Student: What is the target, and where does the binder sit on it?

Tutor: It is a bacterial protein containing a HicB-like antitoxin domain. The binder, a nanobody, covers a site made of strands, nearby loops and a helical face. All structures and binding outcomes here are computed predictions, not experimental measurements.

Student: The target sequence is: MSKLQYPFNISVLPPEEGGGYLIEFPDLPGCISDGETIDEAIANGKDALFCWIETSKQYGDEVPQPRSINNASCNAQ

The starting nanobody is: QVQLQESGGGLVQAGGSLRLSCAVSGIIFSKLRLYWYRQAPGKQRELVAIILALGYREYADSAKGRFTISRDNTKNTVYLQMDNLKPEDTAVYYCNANDGTSQYWGQGTQVTVSS

Folding the sequences together gives this model.
């Protein structure tokens, strides 16, 4: 359901951290997920983004705005 | 039905340790993102620790170096090991699980740290 409108970073995790790929959204503290492949990490990231936003709305917290859409190329690792 | 059952809370003196457990049933555990939150009286609920499906862990600044989150996929249980406890750690601790479409909360377990 959610569109991936927030900038995100994808990085490779070493085996001691579970391996695979980490996706994180810098504008949304604690909004992270992982996947065994990049495509899976992105799909799980969309789910994490939706849940993060819904939790913030439930508790009345401000949902941070994404940085510029024109600045959507985040500093990926 | 999805159920999250926390245990392991209680009264402990400052400097002590507790291990919280959260047993999860009714859902595939290995795919869950798992969280510990806490809420002290009069304060907002705050994130303490995250463990992702593949094992990556992340901590709030207040927990780094003292708390360790872990998961045992054979027991469908997520843990929070809390060492060097301080009175400011006093709170109700909540387990949270997220399967991508829904999130689930436990009822909470009280942790009280006396000085």
């Amino acid at each position: 359901m959610s569109k991936l409108q927030y900038p995100f970073n994808i990085s490779v995790l070493p085996p001691e951290e579970g391996g695979g790929y980490l996706i994180e959204f810098p504008d949304l503290p604690g909004c992270i997920s992982d996947g065994e492949t990049i495509d899976e990490a992105i799909a799980n990231g969309k789910d994490a983004l939706f849940c993060w936003i819904e939790t913030s709305k439930q508790y009345g917290d401000e949902v941070p705005q994404p940085r510029s859409i024109n600045n959507a190329s985040c500093n990926a690792q | 039905q999805v159920q999250l059952q926390e245990s392991g809370g209680g009264l402990v003196q400052a400097g002590g340790s507790l291990r919280l457990s959260c047993a999860v049933s009714g859902i595939i555990f290995s795919k869950l993102r798992l969280y510990w939150y806490r809420q002290a009286p009069g304060k907002q609920r705050e994130l303490v620790a995250i463990i992702l499906a593949l094992g990556y862990r992340e901590y709030a600044d207040s927990a780094k170096g003292r708390f360790t989150i872990s998961r045992d996929n054979t027991k469908n249980t997520v843990y929070l090991q809390m060492d060097n406890l301080k009175p400011e750690d006093t709170a109700v601790y909540y387990c949270n699980a997220n399967d991508g479409t829904s999130q689930y909360w436990g009822q909470g377990t009280q942790v009280t740290v006396s000085s």

Numbering runs sequentially along each chain, with no antibody scheme. Can a nanobody with proline in place of Ala53 out-bind the starting design?

Tutor: No, it is predicted to tie. In CDR2, alanine and proline both just graze the target's Asp34, so little seems to change. The starting design remains the parent, meaning the best design so far, on which each step builds.

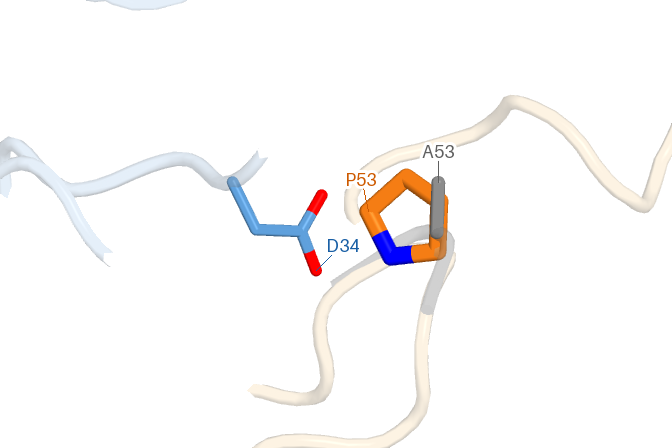
Proline in place of Ala53 near target Asp34, with the old side chain gray, the new one orange and the target's residues blue. These views use one predicted model apiece and draw its polar contacts as dashes; the discussion ignores those that don't recur across predictions.

Student: Does lysine in place of Leu52 damage binding?

Tutor: It does; predicted binding suffers. This CDR2 leucine rests against the target's strand residues Ile32, Ser33 and Asp34. The lysine variant cannot be placed reliably, perhaps because burying a charge there is costly.

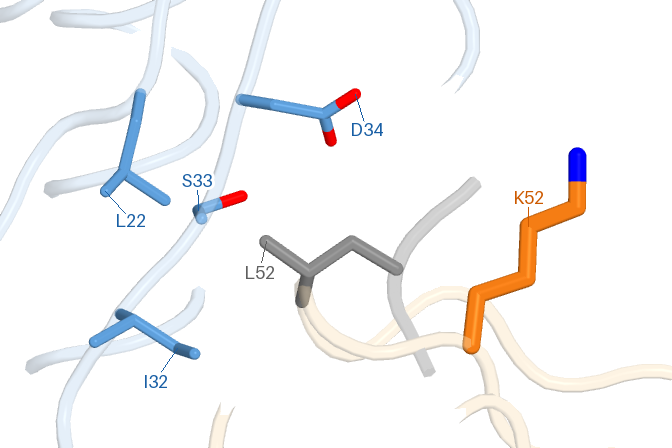
Lysine in place of Leu52, with target Leu22, Ile32, Ser33 and Asp34.

Student: Is phenylalanine in place of Arg33 expected to enhance or reduce affinity?

Tutor: It is expected to reduce it. Arg33, in CDR1, hydrogen-bonds to the target's Ser33 and lies against that residue and Ala48. A phenylalanine side chain offers no such polar interaction, which may be why its binding position is uncertain.

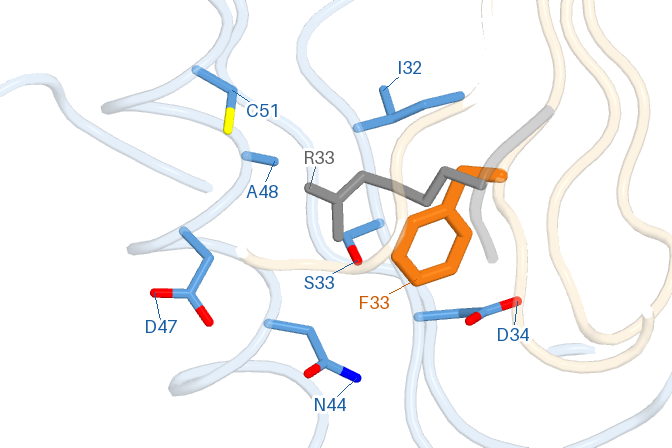
Phenylalanine in place of Arg33, with target residues including Ser33, Asp47 and Ala48.

Student: With threonine in place of Ile28, does the nanobody bind less well than the parent?

Tutor: No, just as well, by prediction. Neither residue at this CDR1 position keeps steady contact with the target, which probably explains the tolerance. The parent stays.

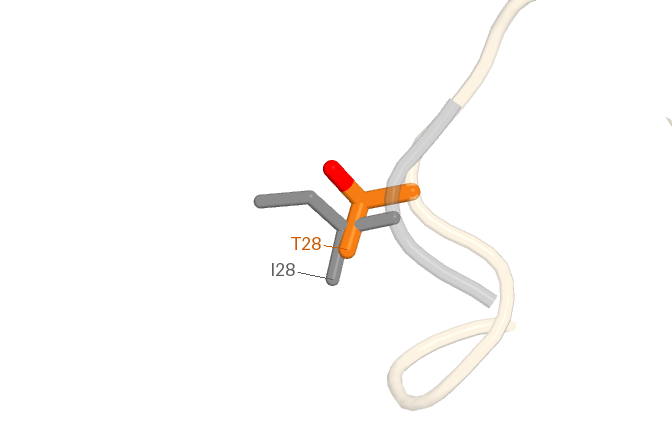
Threonine in place of Ile28, with no target residue close enough to draw.

Student: Is complex formation favoured or disfavoured by arginine in place of Glu58?

Tutor: Favoured, in the predictions. The CDR2 glutamate puts a negative charge close to the target's Glu24. Arginine forms a salt bridge with Glu24 and retains the packing against target Ile32, apparently turning repulsion into attraction. This variant becomes the parent.

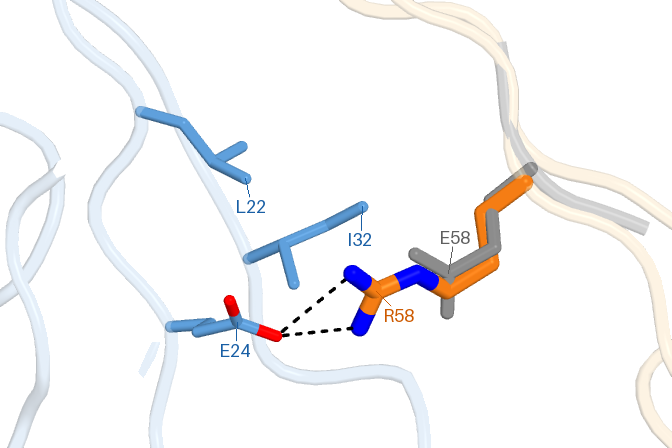
Arginine in place of Glu58, with target Leu22, Glu24 and Ile32.

Student: Would you keep or drop isoleucine in place of Arg33?

Tutor: Drop it; computed binding suffers, and no dependable arrangement of the complex emerges. Isoleucine is short, branched and nonpolar, so it probably cannot replace arginine's reach and polar contact around the target's Ser33 and Ala48.

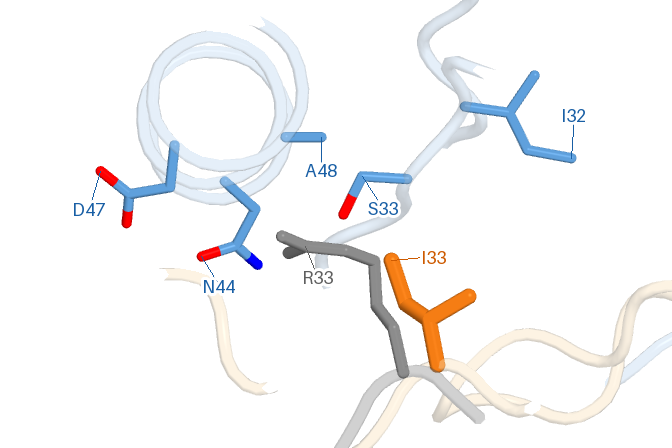
Isoleucine in place of Arg33, with target residues including Ser33, Asp47 and Ala48.

Student: Can the variant with threonine in place of Tyr56 out-bind the parent?

Tutor: No, it is predicted to fall far short. Tyr56, in CDR2, nestles among the target's Leu13, Glu17, Leu22 and Ile32, and its backbone hydrogen-bonds to that of Glu17. With threonine the docking is uncertain; it is probably too small to span this largely hydrophobic patch.

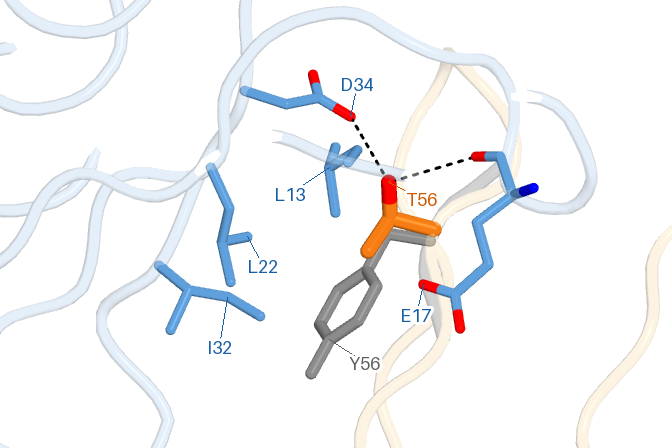
Threonine in place of Tyr56, with target Leu13, Glu17, Leu22, Ile32 and Asp34.

Student: Assess whether histidine in place of Leu54 damages binding.

Tutor: It does; modelled binding weakens. Leu54, in CDR2, lies along the target's Asp34, Gly35 and Glu36, with a backbone hydrogen bond to Asp34. Histidine's flat, more polar ring may fit this surface poorly, though there is no trustworthy structure of the variant to confirm that.

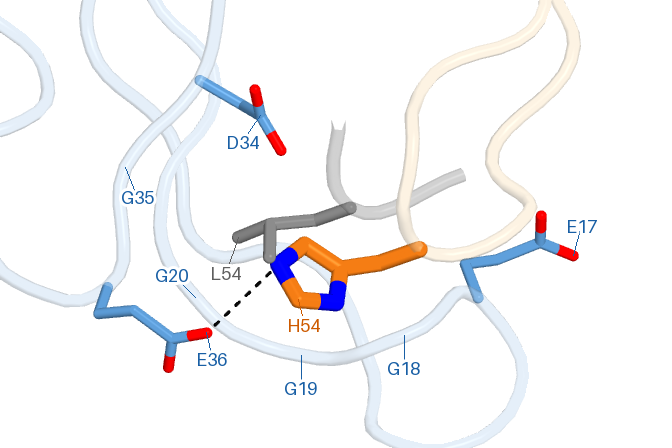
Histidine in place of Leu54, with target residues including Asp34, Gly35 and Glu36.

Student: Should methionine in place of Ala53 be affinity-enhancing or affinity-reducing?

Tutor: It is expected to be enhancing. Where alanine only brushes the target's Asp34, methionine makes a backbone hydrogen bond to it and reaches Asn44 on the target's helix. The long, flexible side chain seems to add packing and may help seat the loop. The substitution joins Arg58 in the parent.

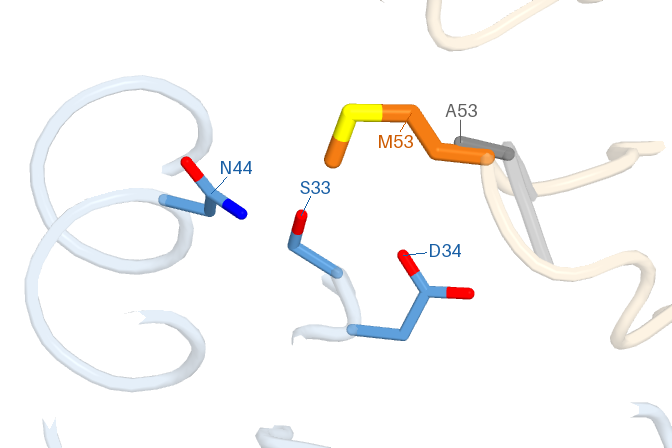
Methionine in place of Ala53, with target Ser33, Asp34 and Asn44.

Student: Does the variant with lysine in place of Tyr56 bind less well than the parent?

Tutor: Yes, far less well in the prediction, with no reliable placement. Lysine has length but lacks a broad ring, and its charge probably suits the target's Leu13, Leu22 and Ile32 badly, even with Glu17 nearby.

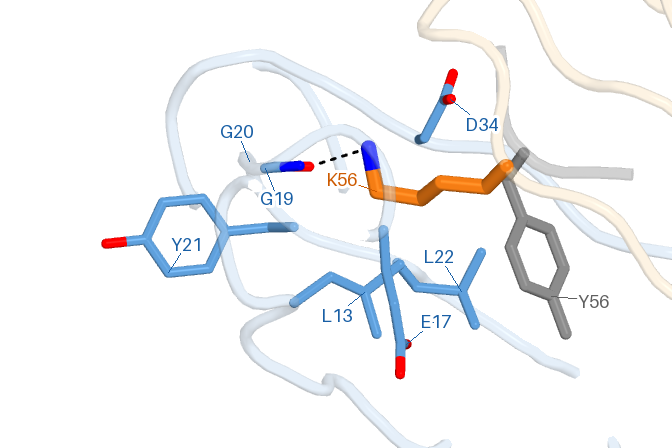
Lysine in place of Tyr56, with target residues including Leu13, Glu17 and Leu22.

Student: Does arginine in place of Gly55 favour or disfavour the complex?

Tutor: It is predicted to disfavour it. Either residue at this CDR2 position only skims the target's Glu17 and Asp34, and the binder's Gln103 even gains packing against target Thr55, so the contacts do not explain the result. Glycine may allow a backbone turn that arginine strains.

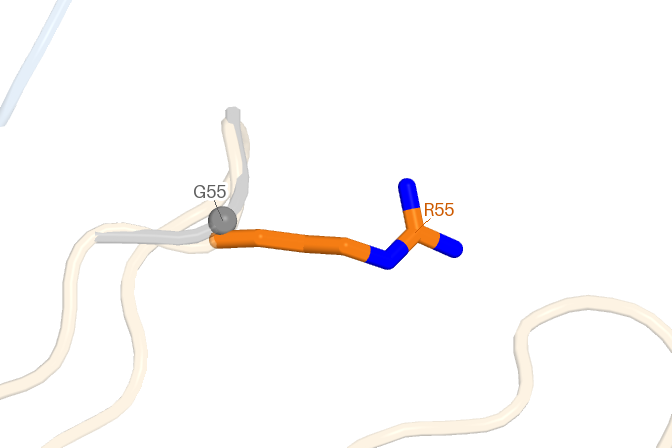
Arginine in place of Gly55, with no target residue near enough to show.

Student: Would you keep or drop tyrosine in place of Asn98?

Tutor: Drop it; predicted binding suffers greatly. Asn98, in CDR3, sits against Cys51 on the target's helix. The tyrosine variant has no clear binding position, possibly because the rigid ring is too bulky there.

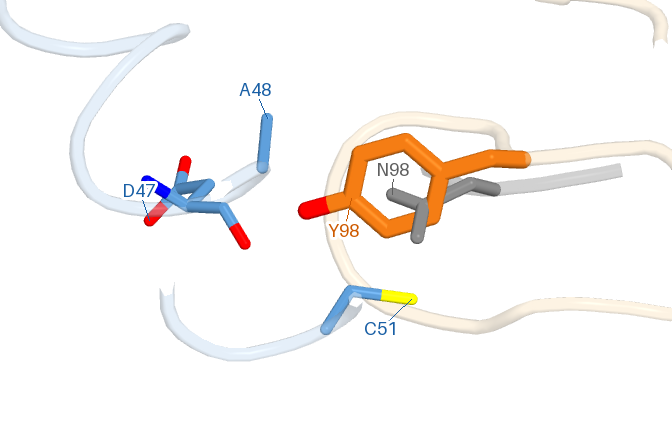
Tyrosine in place of Asn98, with target Asp47, Ala48 and Cys51.

Student: Can tyrosine in place of Met53 give tighter binding than the parent?

Tutor: No, computed binding falls far short. Tyrosine leans on the target's Asp34 and hydrogen-bonds to Glu40, but gives up the backbone bond to Asp34 and the packing against Asn44. A new hydrogen bond apparently need not repay what a bulky ring displaces.

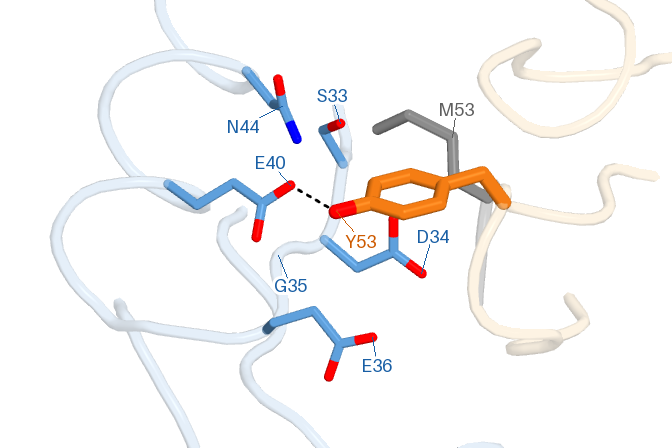
Tyrosine in place of Met53, with target residues including Asp34, Glu40 and Asn44.

Student: Does leucine in place of Tyr56 harm binding?

Tutor: It does, severely, according to the prediction, and the complex is poorly defined. Leucine is hydrophobic, yet fares like threonine and lysine. That suggests the target's Leu13, Glu17, Leu22 and Ile32 need tyrosine's size and flat shape as well.

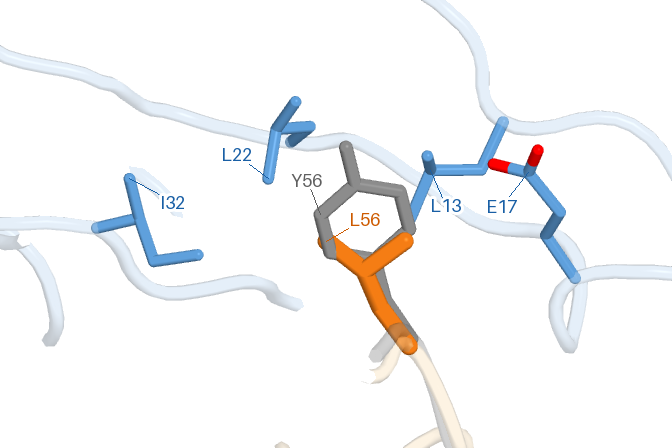
Leucine in place of Tyr56, with target Leu13, Glu17, Leu22 and Ile32.

Student: Is glutamine in place of Asn98 expected to raise or lower affinity?

Tutor: It is expected to raise it greatly. Glutamine, one methylene longer, still touches the target's Cys51. The contact changes lie elsewhere: the binder's Arg33 and Thr101 both gain packing against target Asp47, while Arg33 stops packing against target Ser33. The longer amide may let the nanobody settle differently on the helix without tyrosine's bulk. This step is carried forward.

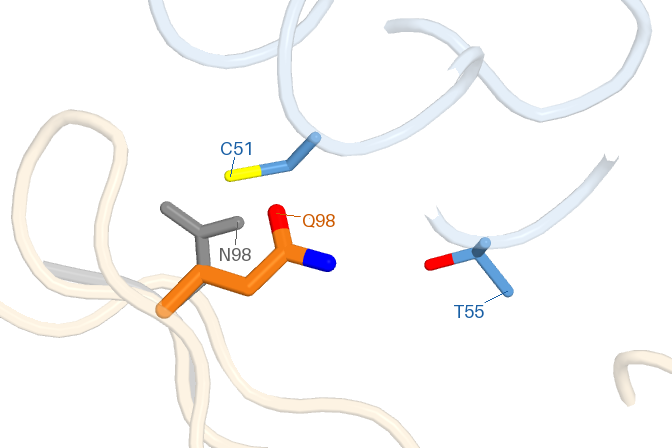
Glutamine in place of Asn98, with target Cys51 and Thr55.

Student: With leucine in place of Arg33, does the nanobody bind less well than this parent?

Tutor: Yes, less well, as modelled. Arg33 now lies against the target's Asp47 and Ala48. Leucine meets target Ser33 instead, and the binder's Met53 loses its contact with target Asn44. Along with the phenylalanine and isoleucine results, this suggests a need for a long, polar side chain.

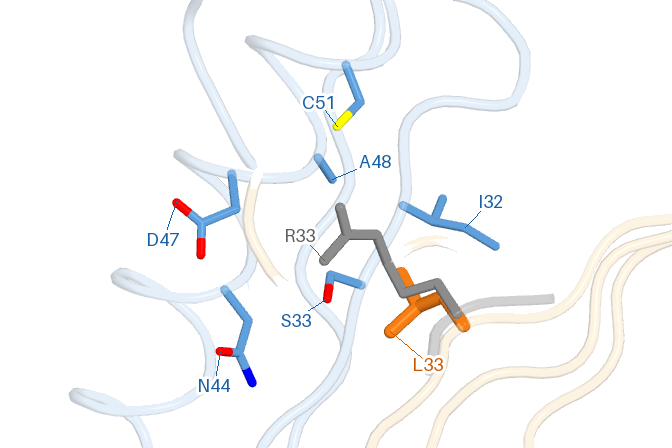
Leucine in place of Arg33, with target residues including Ser33, Asn44, Asp47 and Ala48.

Student: Is complex formation favoured or disfavoured by phenylalanine in place of Leu52?

Tutor: Strongly disfavoured, by prediction. Leucine fits against the target's Ile32, Ser33 and Asp34, whereas the phenylalanine variant finds no convincing fit. The ring may crowd the strand, so, taken with the lysine result, both shape and polarity seem to matter.

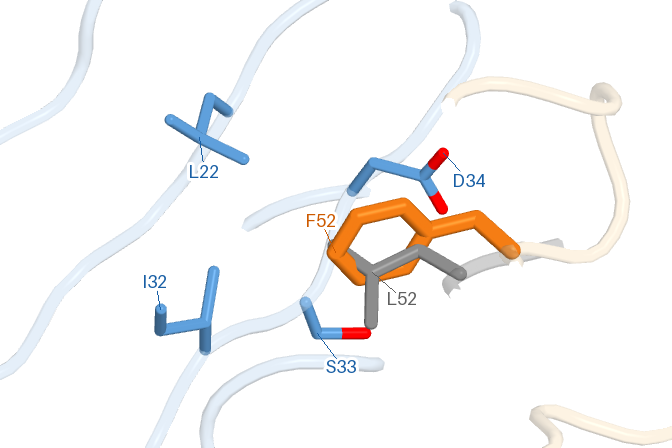
Phenylalanine in place of Leu52, with target Leu22, Ile32, Ser33 and Asp34.

Student: Which design is best overall?

Tutor: The one with methionine in place of Ala53, arginine in place of Glu58 and glutamine in place of Asn98. It is predicted to bind far better than the starting design, and its interface is modelled with confidence.

Its sequence is: QVQLQESGGGLVQAGGSLRLSCAVSGIIFSKLRLYWYRQAPGKQRELVAIILMLGYRRYADSAKGRFTISRDNTKNTVYLQMDNLKPEDTAVYYCNAQDGTSQYWGQGTQVTVSS

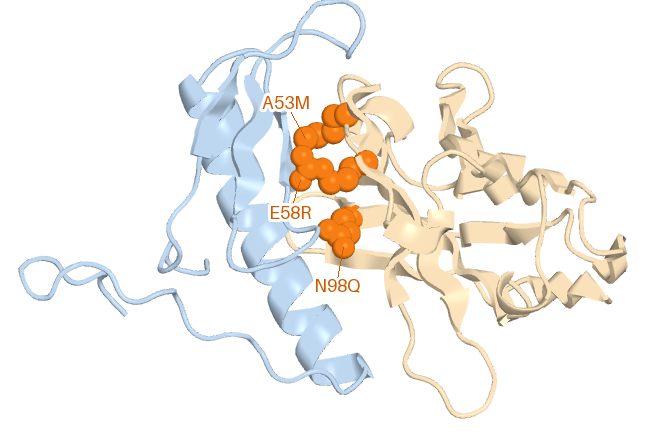
The whole final complex, with the target pale blue, the binder pale orange and the side chains that differ from the start as orange spheres.

Student: What does this target want from a binder?

Tutor: Along the target's strands and loops, the predictions favour a closely fitted CDR2: leucines at 52 and 54, flexible methionine at 53, glycine at 55, tyrosine's broad ring at 56, and a positive charge at 58 facing target Glu24. Against the helix, they favour long, polar arginine at 33 and glutamine at 98. The binder's Tyr37, Arg45, Ile50, Thr101, Gln103 and Trp105 also make contact, though no substitution tests them.

The predictions argue against a negative charge at 58, nonpolar replacements at 33, lysine at 52, histidine at 54 and arginine at 55. Most strongly, they disfavour replacing Tyr56 with a nonaromatic residue or putting bulky aromatic rings at 52, 53 or 98.